The target is a NUDIX domain-containing protein from Planomicrobium.

Target sequence: MYFEKLLSSEEKTEGVGKTVHRTAARAVITRNGKILLVRSARGTYGLPGGGVEEGESYAEALLREVAEETGYINCEVKNKIGVVTERRKDRFEENTYFQMVSHYYLCDLLDDSKASQQPEDYEWEPGTAAVWVEPDQAIRENRVALEQDEGQVFIRRENFVLAEVLCNFDNLRKMKAEI

Starting binder sequence: MSRKIKYKIAEEAIKKIKEILPDEEEYEKAKNEIYDFLLDGGFTVKDLVEENEKLLKKLRKKK

Modelled complex:
């Protein structure tokens, strides 16, 4: 499988002004019909991943973000399976567009070793945790969350990817088994 | 490490928002925007600092 998607909160625009560009790498990790996601206290699910820091490769960013967000320290980056581009007006600066390009990679856990737990004194909203969940369940819960707060536009991106995973589960299994 | 730093940045921004916005509903809305930057997951440490400052600047303009 390989998906490409453009998500725009506005119709196609001939943008006047500047565009602020962001790049992220995100991991698709599946096991026994479930996918590894980060669940927020507000009931939203997202794929592990994050911004690619200066001097990092995509693989380096993926391994770092998986370890930080899920605790799994022995992860292998495999095939790139898609790209989602988000483009919208910046919420705070006039004449500025925001563009996020998210690169999705199939990844495998080589074992279940974990380096750390999710300490309560830390970086995110309380109640955030990594969970194994069926993609269709995550999609449904994300839709409920969007009904409560339409400003969480990144959930539309994540639900698109989750739907692709759900529809292509057998293909993903074959890709993982190619060793 | 990066995750710990990002949380710290968010908490600092939230404290500043509380000082600017006495209204509970406005405060909760702005606080949730800070958390949404983290939940999106596509922001580097530098990006978070920049986005938080844009939000704070907009809020201070109302004073």
């Amino acid at each position: 499988m390989y998906f490409e998607k453009l998500l725009s909160s506005e119709e196609k625009t001939e943008g006047v002004g500047k565009t602020v560009h962001r790049t992220a790498a995100r991991a698709v990790i599946t096991r026994n019909g479930k996918i590894l996601l980060v669940r927020s206290a507000r009931g939203t699910y997202g794929l592990p991943g994050g911004g690619v820091e200066e001097g990092e490769s995509y693989a380096e960013a993926l391994l770092r973000e998986v370890a930080e967000e899920t605790g799994y320290i022995n992860c292998e980056v495999k095939n790139k399976i898609g790209v989602v581009t988000e483009r919208r007006k910046d919420r705070f600066e006039e004449n500025t567009y925001f563009q996020m390009v998210s690169h999705y990679y199939l990844c495998d856990l080589l074992d279940d070793s974990k380096a750390s737990q999710q300490p309560e004194d830390y970086e995110w909203e309380p109640g955030t945790a990594a969970v194994w969940v069926e993609p269709d369940q995550a999609i449904r819960e994300n839709r409920v969350a969007l009904e409560q707060d339409e400003g969480q536009v990144f959930i539309r991106r994540e639900n698109f990817v989750l739907a692709e995973v759900l529809c292509n589960f057998d293909n993903l299994r074959k890709m993982k088994a190619e060793i | 490490m990066s995750r710990k730093i990002k949380y710290k940045i968010a908490e600092e921004a939230i404290k500043k928002i509380k000082e600017i916005l006495p209204d509970e509903e406005e405060y909760e809305k702005a606080k949730n925007e800070i958390y949404d930057f983290l939940l999106d997951g596509g922001f580097t440490v530098k990006d978070l600092v920049e986005e938080n400052e844009k939000l704070l600047k907009k809020l201070r303009k109302k004073k």

Every structure and outcome here comes from a prediction model, and no binding was measured.

K8E yields a binder predicted to grip the target about as firmly as the starting design, our baseline. Neither lysine nor glutamate makes steady target contact from this spot in the binder's first helix, which may be why reversing the charge matters so little.

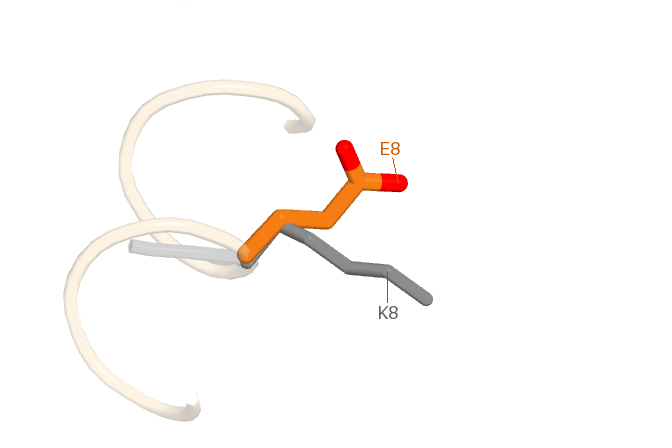
K8E, with the old side chain in gray and the new in orange; target residues, blue in these close-ups, are too distant to appear. These views use one predicted model apiece and draw its polar contacts as dashes; the text goes by what most predictions agree on, which may be fewer bonds.

For F43V, predicted binding is weaker than the baseline's. The binder's loop residue F43 rests against the target's F98, while the valine variant has no reliable pose. Losing the ring plausibly removes an anchor.

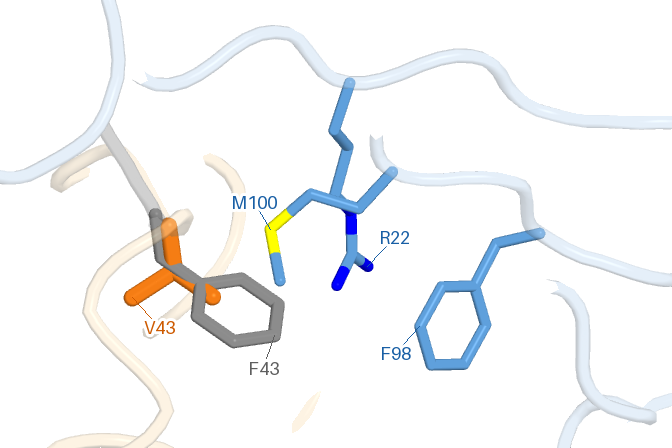
F43V beside the target's R22, F98 and M100.

G41A leaves the modelled hold much looser. In the same binder loop, G41 forms backbone hydrogen bonds with the target's G50 and G51. The model cannot place the variant with confidence, so we can only infer that a methyl group crowds this close approach or disfavors the loop's shape.

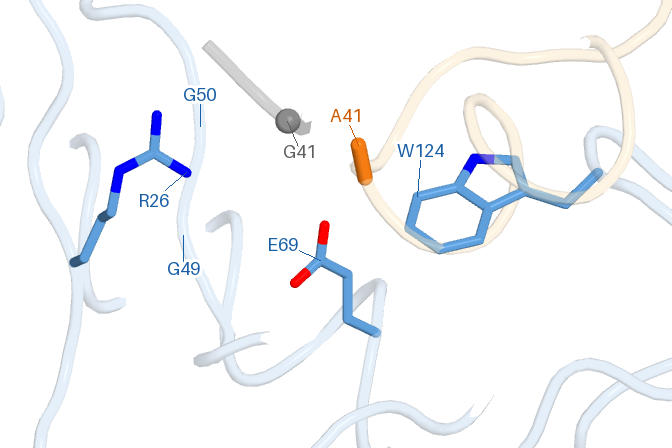
G41A laid onto the baseline's pose, near the target's R26, G49, G50, E69 and W124.

With Y7F, the predicted grip stays about the same. The binder's first-helix tyrosine lies against the target's Y122 and W124, and phenylalanine keeps only the W124 contact. The hydroxyl seems dispensable, but the baseline stays unchanged.

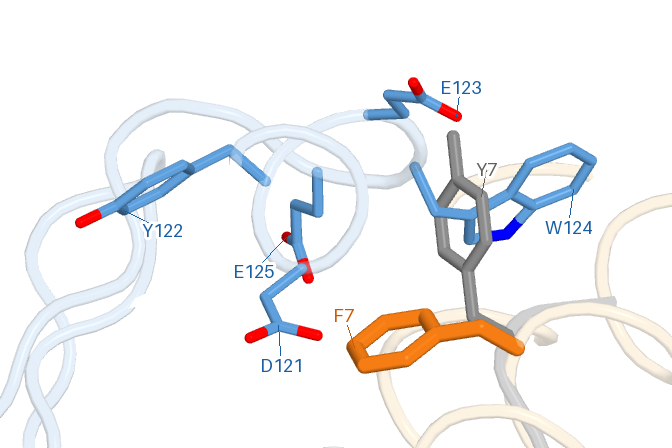
Y7F alongside target residues D121 through E125.

The D36H variant is predicted to bind more strongly than the baseline. In the binder's second helix, D36 forms a salt bridge with the target's R42 but also sits near the negative D149. Histidine gives up that bridge, hydrogen-bonds to the target's D149 and G151 backbone, and nestles against G151 and Q152. Turning a repulsion into a hydrogen bond likely helps, and D36H joins the baseline.

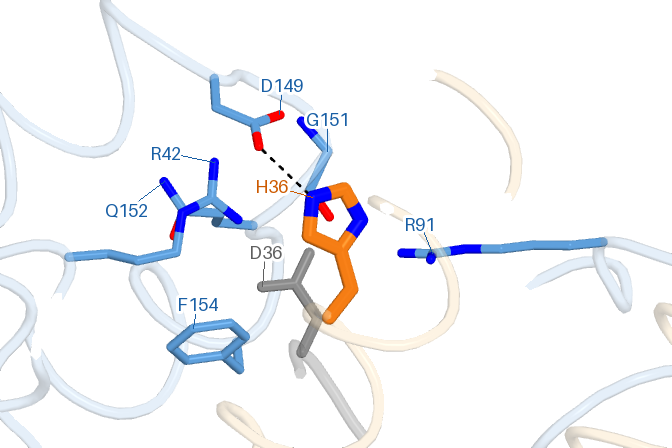
D36H among the target's R42, D149, G151, Q152 and F154.

L39D makes the computed hold much tighter. One turn along that helix, the binder's leucine touches the target's R42 and F154. Aspartate keeps those contacts and adds a salt bridge to R42, plausibly replacing the charged partner that R42 lost with D36H. Elsewhere, the binder's K4 pairs with the target's E123, and its F43 reaches the target's R22. L39D is carried forward.

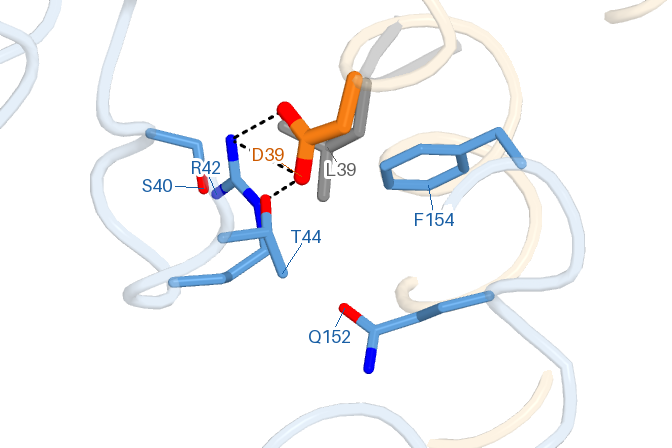
L39D with the target's S40, R42, T44 and F154.

S2Y gives a binder expected to grip about as firmly as the baseline. Near the start of the first helix, it trades serine's hydrogen bond to the target's E68 for contact with the target's E53, apparently an even exchange. Serine stays.

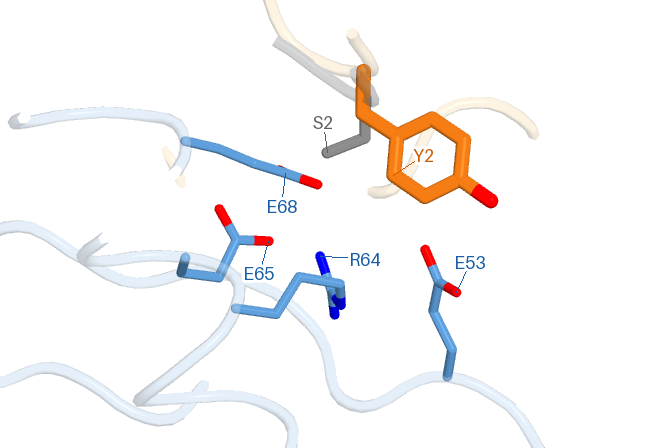
S2Y near the target's E53, R64, E65 and E68.

Predicted binding for K54R is on par with the baseline's. The lysine in the binder's third helix bridges to the target's D90 and E93 and leans on F92. Arginine loses E93 but retains D90 and F92, which seems to be enough. The swap is not kept.

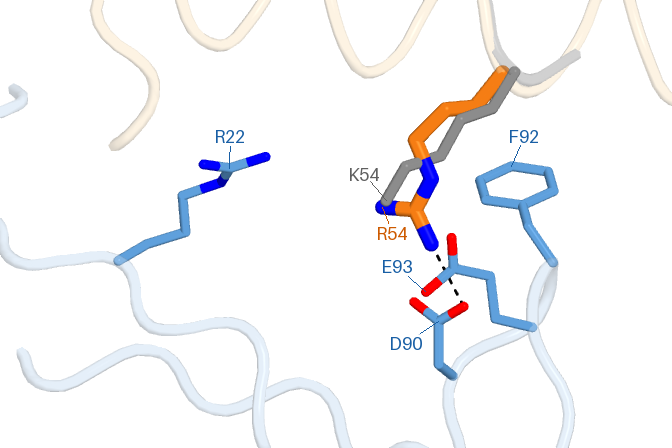
K54R with the target's R22, D90, F92 and E93.

E33R leaves the modelled hold essentially as it was. On the binder's second helix, it replaces a salt bridge to the target's R91 with neighboring positive charges. The contacts do not explain why this costs so little, and glutamate remains.

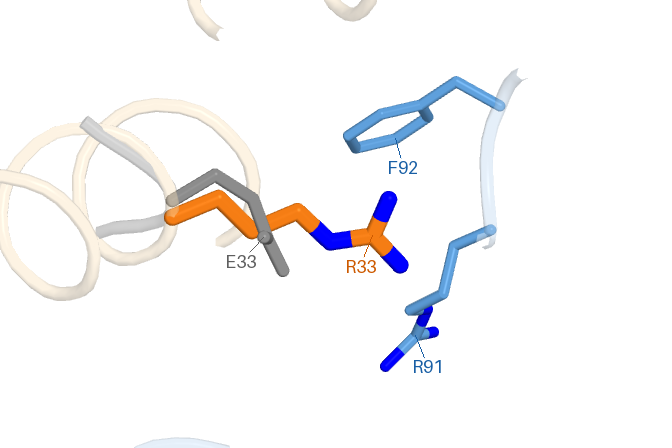
E33R next to the target's R91 and F92.

S2K produces a predicted grip much like the baseline's. The binder again loses serine's hydrogen bond to the target's E68, this time gaining a salt bridge to E53. Position 2 appears to tolerate quite different side chains, and the baseline stands.

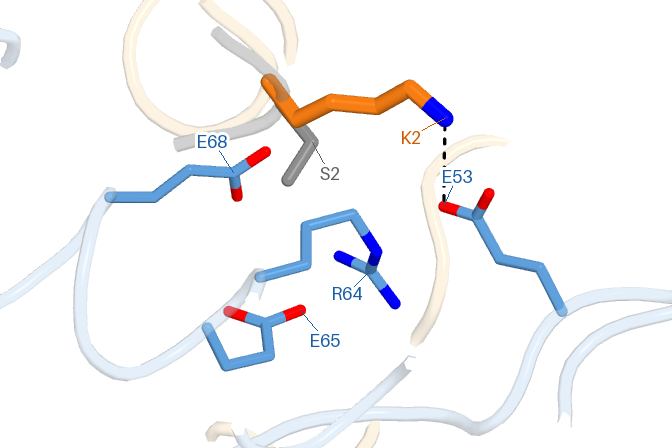
S2K near the target's E53, R64, E65 and E68.

The D39E variant has weaker predicted binding than the baseline. The binder's glutamate still pairs with the target's R42 and touches F154, and even adds hydrogen bonds to the target's S40 and T44, but it no longer lies snugly against R42. The longer side chain may fit less well, so aspartate stays.

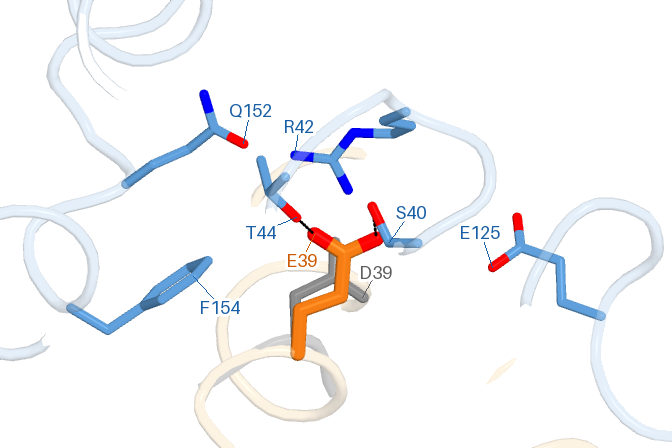
D39E with the target's S40, R42, T44 and F154.

R3Q tightens the computed hold. In the binder's first helix, arginine rests against the target's E69 and W124 without forming a salt bridge. Glutamine preserves that packing and hydrogen-bonds to the target's E65 and E69, suggesting that a well-placed amide suits this acidic patch better than a positive charge. The binder's M1 also meets the target's E68, while its K4 lets go of the target's E123. R3Q enters the baseline.

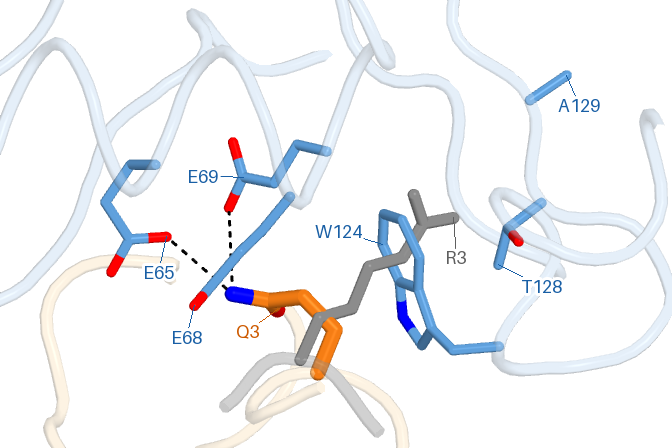
R3Q among the target's E65, E68, E69 and W124.

Y35L yields a binder predicted to grip less firmly. Tyrosine in the second helix lies against the target's R42, and leucine touches both R42 and W124. However, the binder's M1, Y7 and H36 lose packing against the target's E68, P126 and D149, respectively. The aromatic ring may suit the arginine better or help seat the binder as a whole.

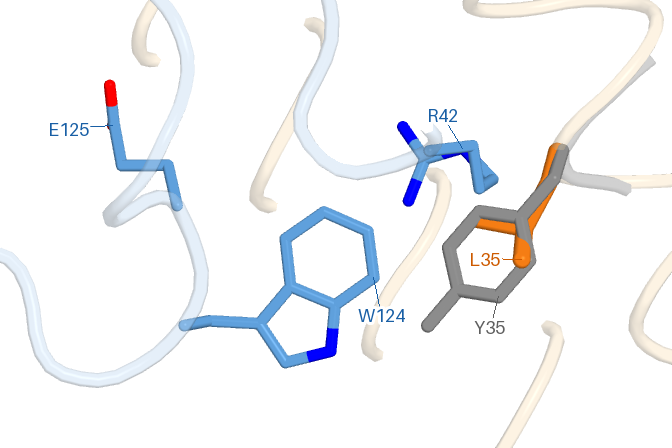
Y35L beside the target's R42, W124 and E125.

For D47G, predicted binding falls far below the baseline's. D47, early in the binder's third helix, presses against the target's R22 and forms a salt bridge with it. The glycine variant settles into no dependable pose. Glycine removes the charge and tends to destabilize helices, and either could contribute.

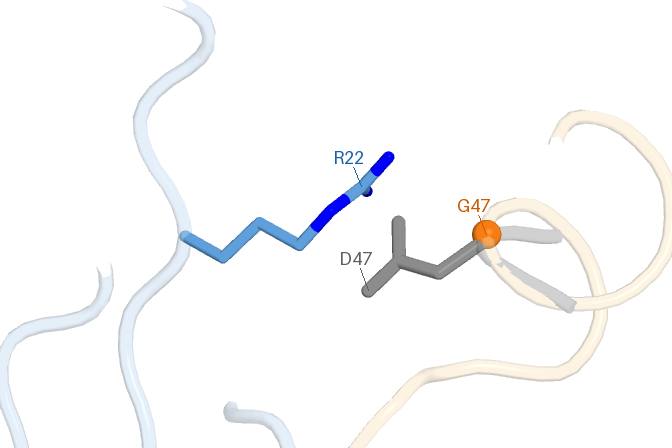
D47G laid onto the baseline's pose, with the target's R22.

F43I leaves the modelled hold far looser. In this baseline, the binder's F43 fits against the target's R22, F98 and M100, but isoleucine reaches only R22. The binder's D40 also loses its salt bridge to the target's R26. As with valine, a branched hydrophobic side chain seems a poor substitute for the ring.

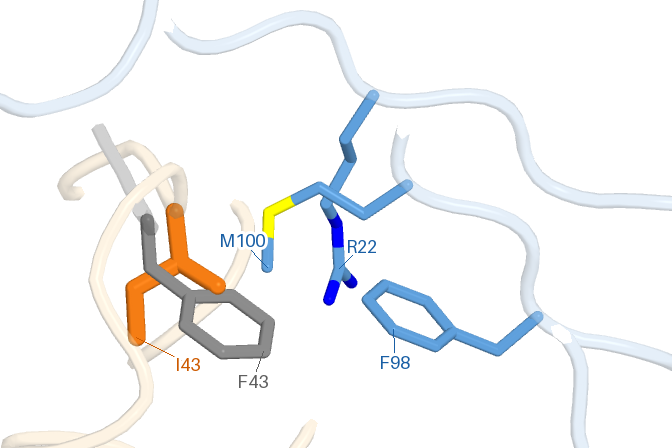
F43I with the target's R22, F98 and M100.

F43P gives a weaker predicted grip than the baseline. Proline only grazes the target's R22 and misses F98 and M100, while the binder's D40 loses its salt bridge and backbone hydrogen bond to the target's R26. New contacts from the binder's K4 to the target's E120 and D121 apparently fail to compensate. The ring at position 43 may help position the surrounding residues too.

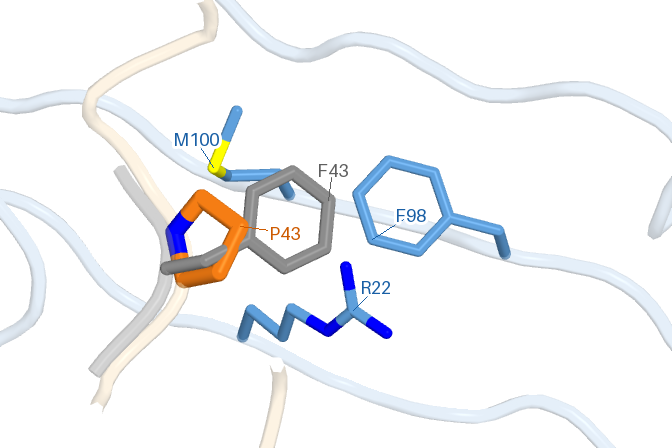
F43P with the target's R22, F98 and M100.

The K58M variant is predicted to bind about as well as the baseline. Late in the binder's third helix, methionine drops lysine's hydrogen bond to the backbone of the target's R91 but still lies against F92. That hydrogen bond seems to add little, and the swap is not adopted.

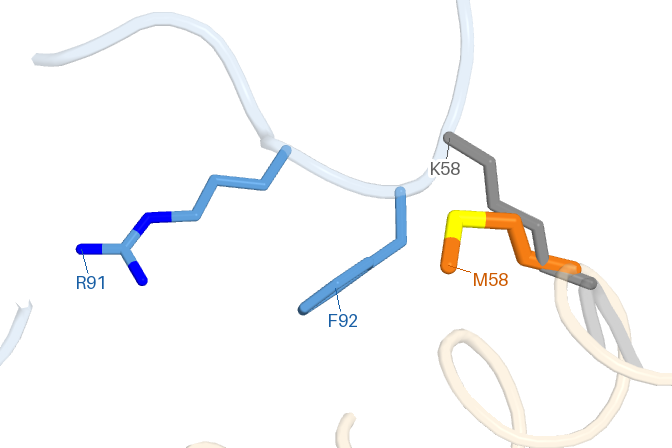
K58M beside the target's R91 and F92.

The best design overall carries R3Q, D36H and L39D. It has a confidently modelled interface and is predicted to bind far better than the starting design.

Final binder sequence: MSQKIKYKIAEEAIKKIKEILPDEEEYEKAKNEIYHFLDDGGFTVKDLVEENEKLLKKLRKKK

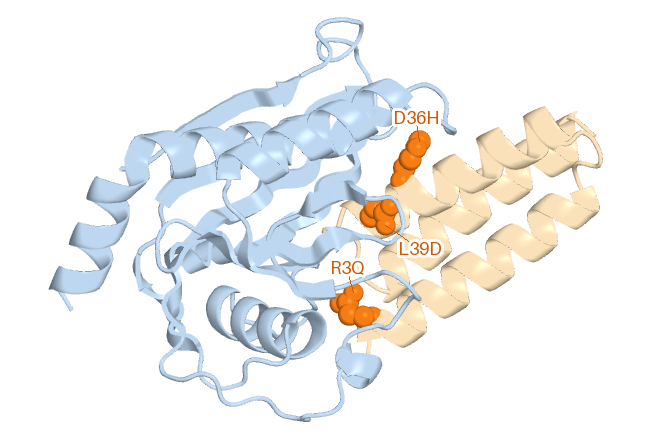
The final complex, with the target in pale blue, the binder in pale orange and the side chains changed from the start as orange spheres.

For this target, the predictions favor a binder with phenylalanine at position 43, against the target's R22, F98 and M100, and glycine at 41 in the same loop. They favor acidic residues facing the target's arginines: aspartate at binder position 39 for R42, and at 47 for R22. The binder's D40 pairs with the target's R26 and R157, though it was never swapped.

Beside the target's acidic residues, the predictions favor well-placed hydrogen bonds, from histidine at binder position 36 to D149 and from glutamine at 3 to E65 and E69. Tyrosine at binder position 35 is preferred to leucine against the target's R42. Binder positions 2, 7, 8, 33, 54 and 58 tolerate the swaps tried, with no clear gain. The changes to avoid, by these predictions, are replacing the rings at 35 and 43 with aliphatic side chains, enlarging G41, lengthening D39 and stripping the side chain from D47.